The starting design is a 92-residue helical minibinder that lays its first two helices across the strands of its target, a cyanophage outer membrane protein-like beta-barrel domain-containing protein.

Target sequence: MKKAFALAAVAAMTAASAAPAIAGPYVGGKAVIKGTDEDYSKSELELRVGYGTKIGSLKPYIEVGPNWEMKDGVDEASTSKTLEIGTKIKMTDNLGGKIKAEYTLPDDGDADVDWKYEASIGYDF

Starting design: NLPEKSKALIKKMLEFLFGPYDSRFDLAIAAFSLAIDTASLAIEMVEQMLAELDEGDEEERKELEKALKKAKAAKGMAELLKKLAEKEKANN

Computed backbone of the complex, before any changes:
């Protein structure tokens, strides 16, 4: 299962990359392989489904999806689910921003919920 | 009726988030089912945009056809992954 999911997530990321340019539903994902020097440490895999729209200068969206973490030497993948809610903000033709809230719910019912709030601003010359 | 389908998809996203799952295989199957529904709606939206596009908009037509190809590929991949997850569930 672990290697089949990693291959699938890479393919899903490739197939869904153009969807964010169009308001509405989109699918995406990410695969990360980590190590130190020559030693493998872990793989992280996520799948995301989302929906975005445009309301004036705002582009609000919601994303949900599973996460899998596969550590070296551990047989079972750790699983969790992420909710992301946010919006892109167009301030001028060249100035924009983004704000989001992200919550990750571990499937281990006793583990803590992780949260993140993020804001960014960018200018295109 | 694309606006109603969009609302239904968002409801399914929330149900996925809060739904209990008995195993990691059930979680994967549900996630890929949601991805299939999401890609299916994307295909419908792009097909409608292509049907409404004026003949003089060749650049936009090329972008929409590219998006349609990608959405169909995403749907096919999600269907394959769902079958693989079902097979893994049956073996465990």
């Amino acid at each position: 299962m672990k290697k089949a999911f990693a291959l699938a997530a890479v393919a899903a990321m490739t197939a869904a990359s153009a969807a964010p340019a169009i308001a509405g539903p989109y699918v995406g994902g990410k695969a990360v392989i980590k190590g130190t020097d020559e030693d493998y440490s872990k793989s992280e895999l996520e799948l995301r489904v989302g929906y975005g729209t445009k309301i004036g200068s705002l582009k609000p969206y919601i994303e949900v999806g599973p996460n899998w973490e596969m550590k070296d030497g551990v047989d079972e993948a750790s699983t969790s689910k992420t909710l992301e809610i946010g919006t892109k903000i167009k301030m001028t033709d060249n100035l924009g921003g983004k704000i989001k809230a992200e919550y990750t719910l571990p499937d281990d019912g006793d583990a803590d919920v992780d949260w993140k709030y993020e804001a960014s601003i960018g200018y295109d010359f | 009726n694309l606006p109603e389908k969009s609302k239904a998809l968002i409801k399914k996203m929330l149900e996925f988030l809060f739904g209990p799952y008995d195993s990691r295989f059930d979680l994967a199957i549900a996630a890929f089912s949601l991805a299939i529904d999401t890609a299916s709606l994307a295909i419908e939206m792009v097909e409608q945009m292509l049907a409404e596009l004026d003949e003089g908009d060749e650049e936009e037509r090329k972008e929409l056809e590219k998006a349609l190809k990608k959405a169909k590929a995403a749907k096919g991949m999600a269907e394959l992954l769902k079958k693989l997850a079902e097979k893994e569930k049956a073996n465990n």

The binder's first helix runs from target Tyr51 past Val49 and Val64 to Lys81, while its second covers a largely nonpolar stretch from target Pro66 to Pro25. All structures and outcomes here are computed, and no experiment supports these judgments of interface quality.

Problem: What does A39G do in the binder's second helix?

Solution: It scores level with the start and is set aside. Ala39 only grazes target Val27, so little is lost when glycine makes no lasting contact. Elsewhere, binder Met13 reaches target Ile62.

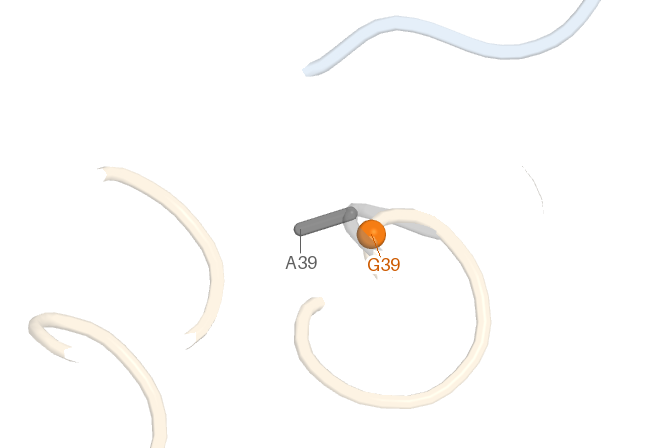
A39G, with the old side chain gray and the new orange; target residues, blue in close-ups, are too distant to appear here. The close-ups each come from a single predicted structure, whose polar contacts are dashed; the description keeps to bonds found in a majority of the models.

Problem: How does L17P fare in the first helix?

Solution: It scores far below the start and is dropped. Leu17 rests against target Leu83 and hydrogen-bonds through its backbone to target Lys81, whereas the variant cannot be placed reliably. Proline lacks an amide hydrogen and probably distorts this helical turn.

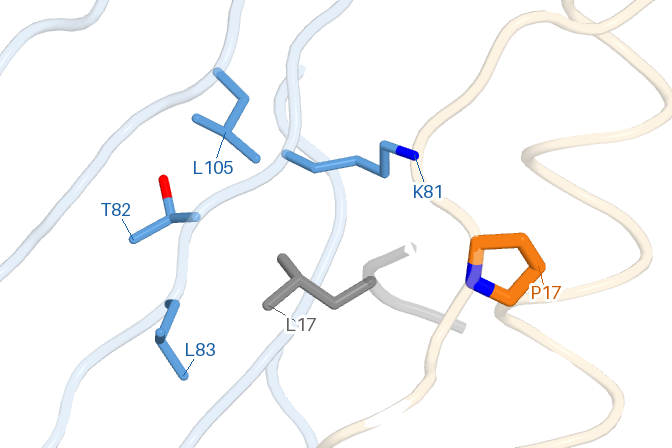
L17P laid onto the earlier design's pose, with target Lys81, Thr82, Leu83 and Leu105.

Problem: What follows from L34V in the second helix?

Solution: This substitution is expected to reduce affinity, so leucine stays. Leu34 touches target Val49, but with valine the binding arrangement becomes uncertain. Valine's shorter reach and lower helix propensity may both contribute.

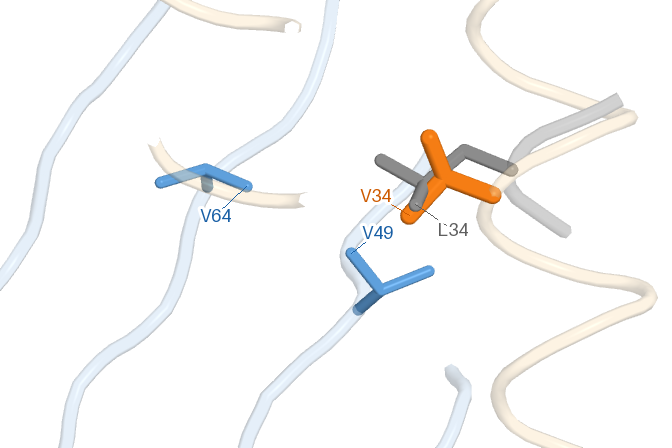
L34V beside target Val49 and Val64.

Problem: What about G19T, in the loop after the first helix?

Solution: It scores above the start and becomes the best design so far. Either residue makes a backbone hydrogen bond to target Lys81, but binder Phe16 now makes one too, while losing contact with target Val64. Threonine, less flexible than glycine, may steady the backbone around the lysine.

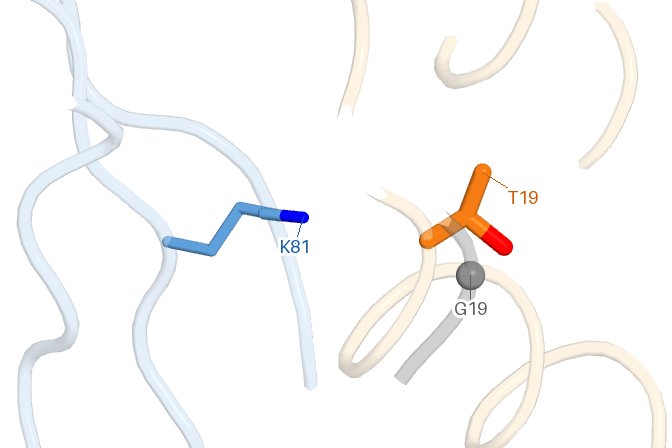
G19T beside target Lys81.

Problem: With Thr19 in place, what does L17F do in the first helix?

Solution: It is expected to enhance affinity and is carried forward. Phe17 keeps leucine's backbone bond to target Lys81 and its contacts with Leu83 and Leu105, adding target Val64, Thr82 and Tyr103. The broad ring plausibly covers this mostly hydrophobic patch more fully. Nearby, binder Ile10 and Leu14 gain contacts, while binder Met13 and Leu27 lose some.

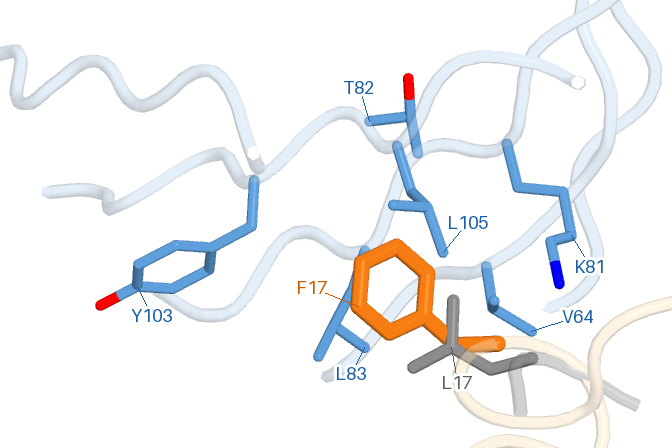
L17F among target Val64, Lys81, Thr82, Leu83, Tyr103 and Leu105.

Problem: How does A35L, in the second helix, compare with the L17F/G19T design?

Solution: The two score alike, and alanine stays. Leucine presses against target Val27 and Val49, which alanine only skims. Other contacts come and go, and the added bulk brings no net gain.

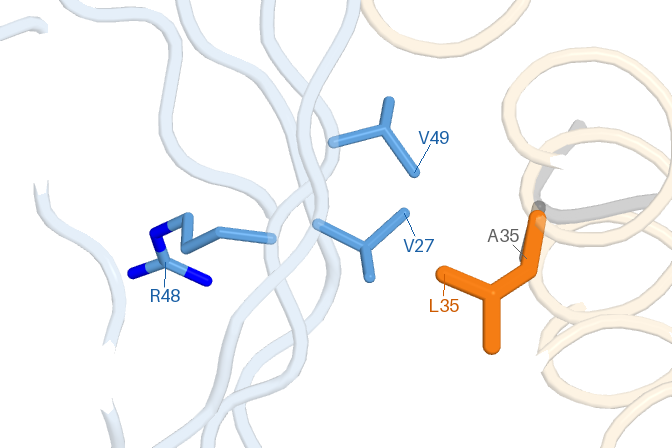
A35L with target Val27, Arg48 and Val49.

Problem: What happens one turn earlier, with A31F?

Solution: This variant is expected to be a stronger binder and becomes the best design so far. Ala31 reaches only target Pro66, whereas Phe31 also meets Leu47, Arg48, Val49 and Gly65. The ring seems to fill space over the strands that a methyl group leaves open.

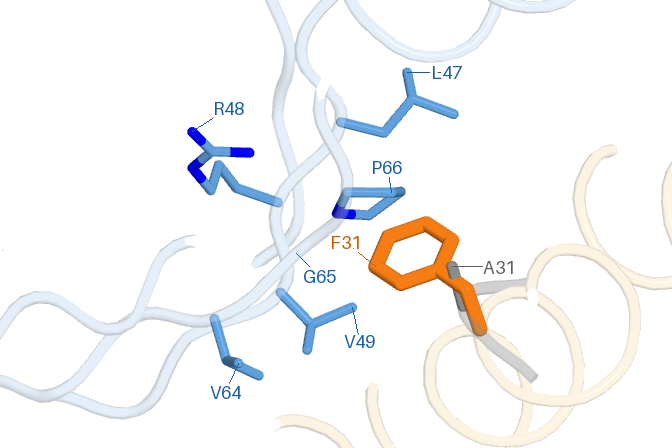
A31F with target Leu47, Arg48, Val49, Gly65 and Pro66.

Problem: What does reversing a charge in the second helix, R24E, do?

Solution: Predicted affinity hardly moves, and arginine is retained. The salt bridge to target Glu76 disappears, while glutamate keeps the contact with target Met1 and hydrogen-bonds to its backbone. Either the bridge matters little or the new bond compensates.

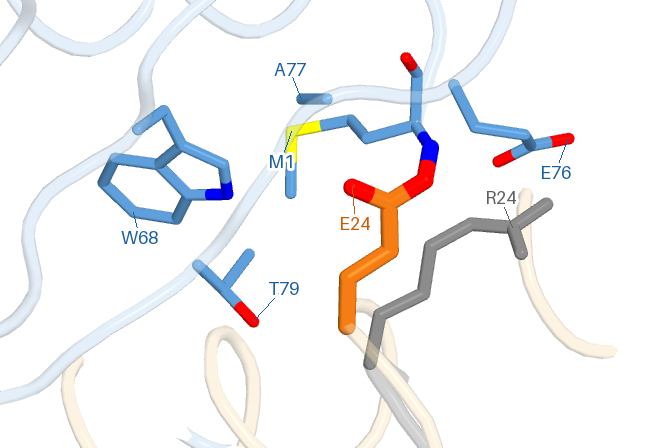
R24E with target Met1, Trp68 and Glu76.

Problem: Suppose F31Y adds a hydroxyl to the ring in the second helix?

Solution: It ties with the best design so far, and Phe31 stays. Tyrosine preserves the ring's contacts and adds a hydrogen bond to the backbone of target Arg48. That bond may only repay the cost of taking the hydroxyl out of water.

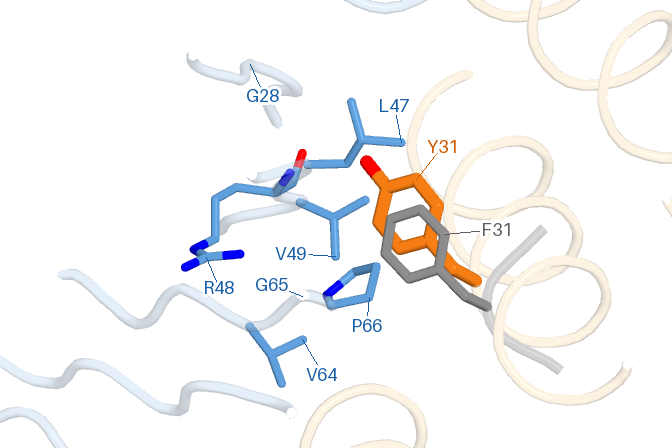
F31Y with target Leu47, Arg48, Val49, Gly65 and Pro66.

Problem: How does A35Y fare in the middle of the same helix?

Solution: No clear change in affinity is expected, and it is not kept. Tyrosine firms up alanine's faint contacts with target Val27 and Val49 and reaches Ala15. Binder Met45 meanwhile loses target Tyr51, perhaps offsetting the gain.

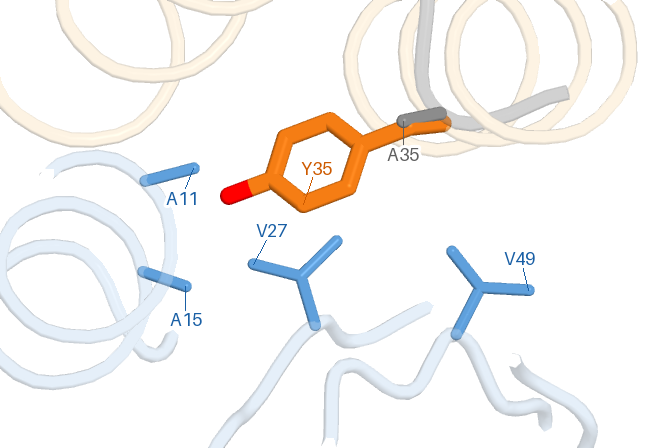
A35Y with target Ala11, Ala15, Val27 and Val49.

Problem: What comes of F32I, also in the second helix?

Solution: It scores below the best design so far and is discarded. Phe32 lies against target Phe5 and Leu47, whereas isoleucine finds no stable partner. Binder Thr38 also loses target Val49, and binder Ala42 loses target Pro25, suggesting that the helix sits less snugly.

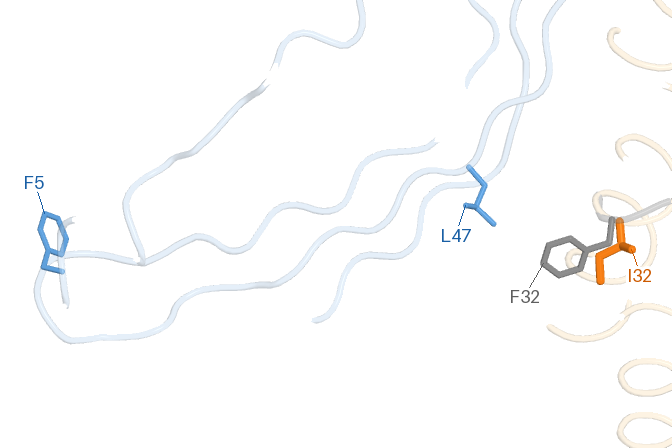
F32I beside target Phe5 and Leu47.

Problem: And F32Y at the same position?

Solution: This trial ends about even, leaving Phe32 in place. Tyrosine loses target Phe5 and only brushes Leu47 and Trp68. Comparison with isoleucine suggests that an aromatic ring matters, although such light contacts do not explain why.

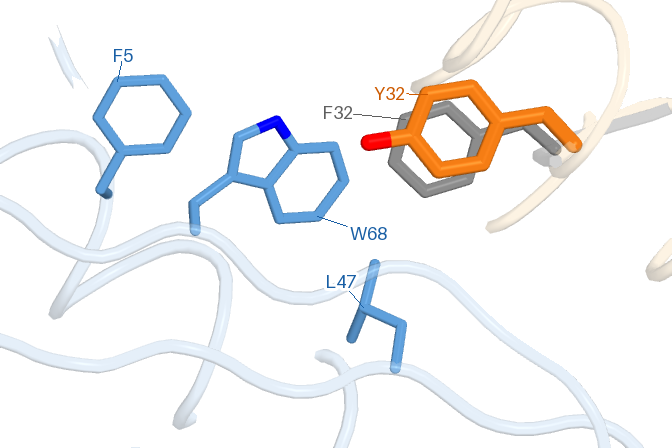
F32Y beside target Phe5, Leu47 and Trp68.

Problem: Farther along the second helix, what does A42R do?

Solution: It is expected to enhance affinity and joins the best design so far. Arginine keeps alanine's contact with target Pro25 and adds a hydrogen bond to that residue's backbone. Its long side chain, tipped with hydrogen-bond donors, may fasten this end of the interface.

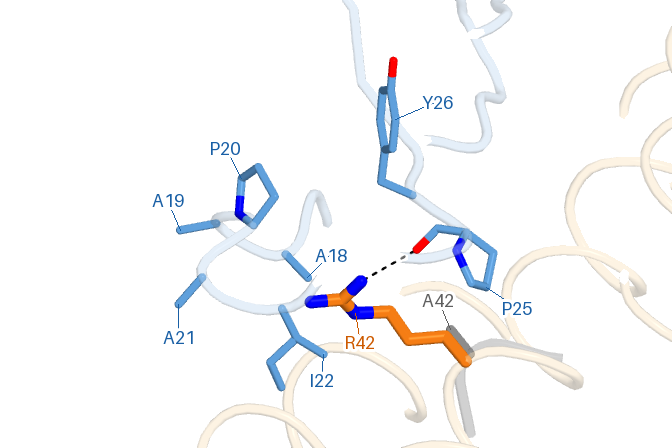
A42R with target Pro20, Ala21, Ile22, Pro25 and Tyr26.

Problem: With Arg42 present, how does the small, polar substitution A35S fare in that helix?

Solution: It scores much the same and is left out. Alanine lightly touches target Met13 and Val49, and serine only the latter. Since leucine and tyrosine are also neutral here, the position appears tolerant.

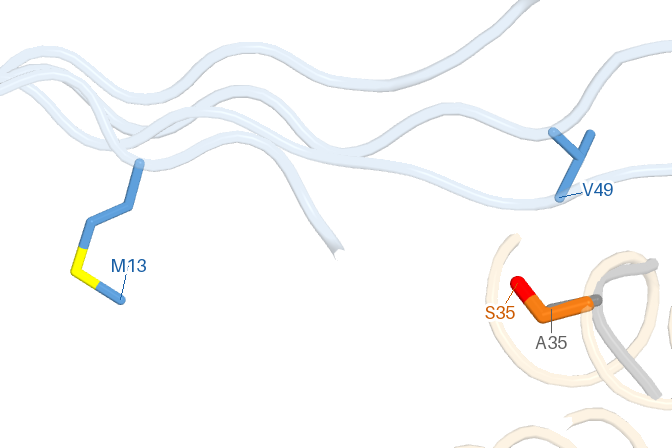
A35S beside target Met13 and Val49.

Problem: What is the effect of M13H in the binder's first helix?

Solution: The variant is expected to be a weaker binder, so methionine remains. Histidine retains contact with target Val49, Gly50 and Val64, adds Ile62 and Glu63, and hydrogen-bonds to the Val49 backbone. These contacts alone do not explain the decline, but a rigid, polar ring may suit this greasy surface less well than flexible methionine.

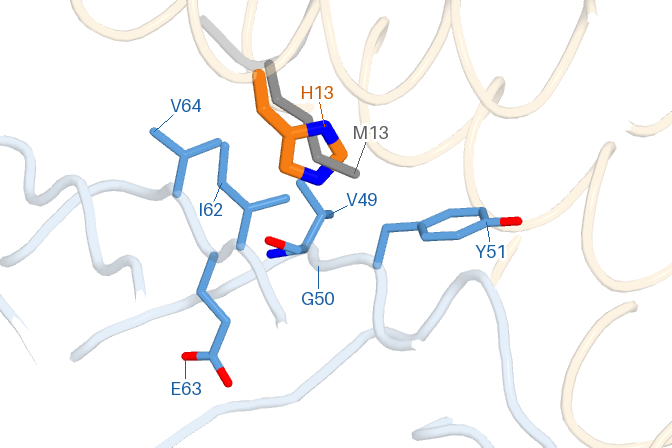
M13H with target Val49, Gly50, Ile62, Glu63 and Val64.

Problem: What does F18L do at the end of the first helix?

Solution: Expected affinity is essentially unchanged, and Phe18 stays. Both side chains make only glancing contact with target Lys81, so the ring probably contributes little to the interface.

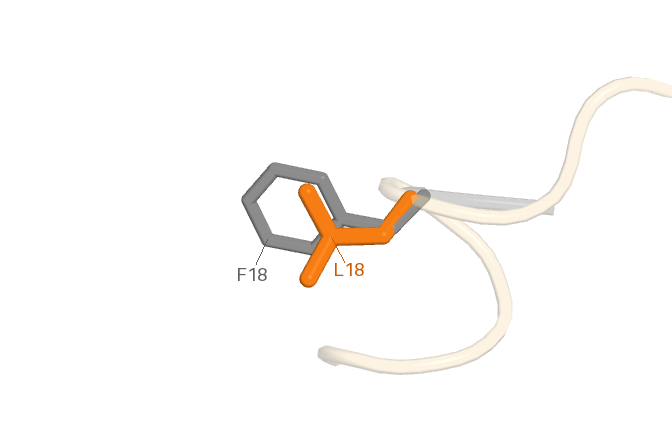
F18L, with no target residue near enough to be drawn.

The best design overall carries L17F/G19T/A31F/A42R. It scores far above the start, and its interface is predicted with confidence.

Final design: NLPEKSKALIKKMLEFFFTPYDSRFDLAIAFFSLAIDTASLRIEMVEQMLAELDEGDEEERKELEKALKKAKAAKGMAELLKKLAEKEKANN

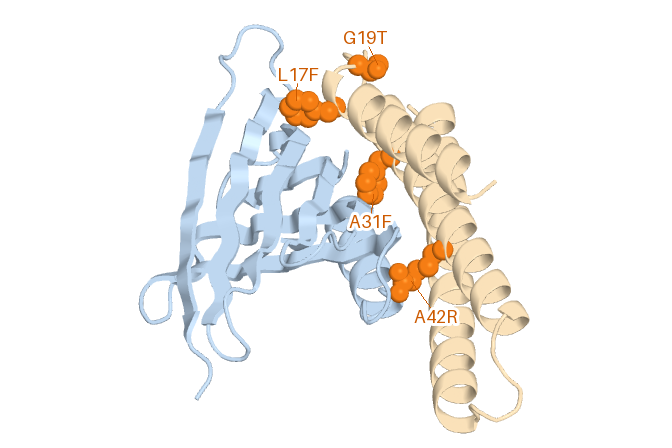
The whole final complex, with the target pale blue, the binder pale orange and the side chains that differ from the start as orange spheres.

Against this target, the predictions favor a hydrophobic binder face with hydrogen bonds at its ends. Aromatic rings suit binder position 17, over target Val64, Leu83 and Tyr103, and position 31, over target Leu47, Val49 and Pro66. Phenylalanine and tyrosine serve about equally at 31 and 32, while binder Met13 and Leu34 supply nonpolar cover for target Val49. At one end, threonine is preferred to glycine at binder position 19, where the backbone engages target Lys81. At the other, binder Arg42 reaches the backbone of target Pro25.

The predictions disfavor proline at binder position 17, histidine at 13, isoleucine at 32 and valine at 34. Positions 18, 24, 35 and 39 are indifferent to the substitutions tried, and an extra contact or hydrogen bond does not by itself raise predicted affinity.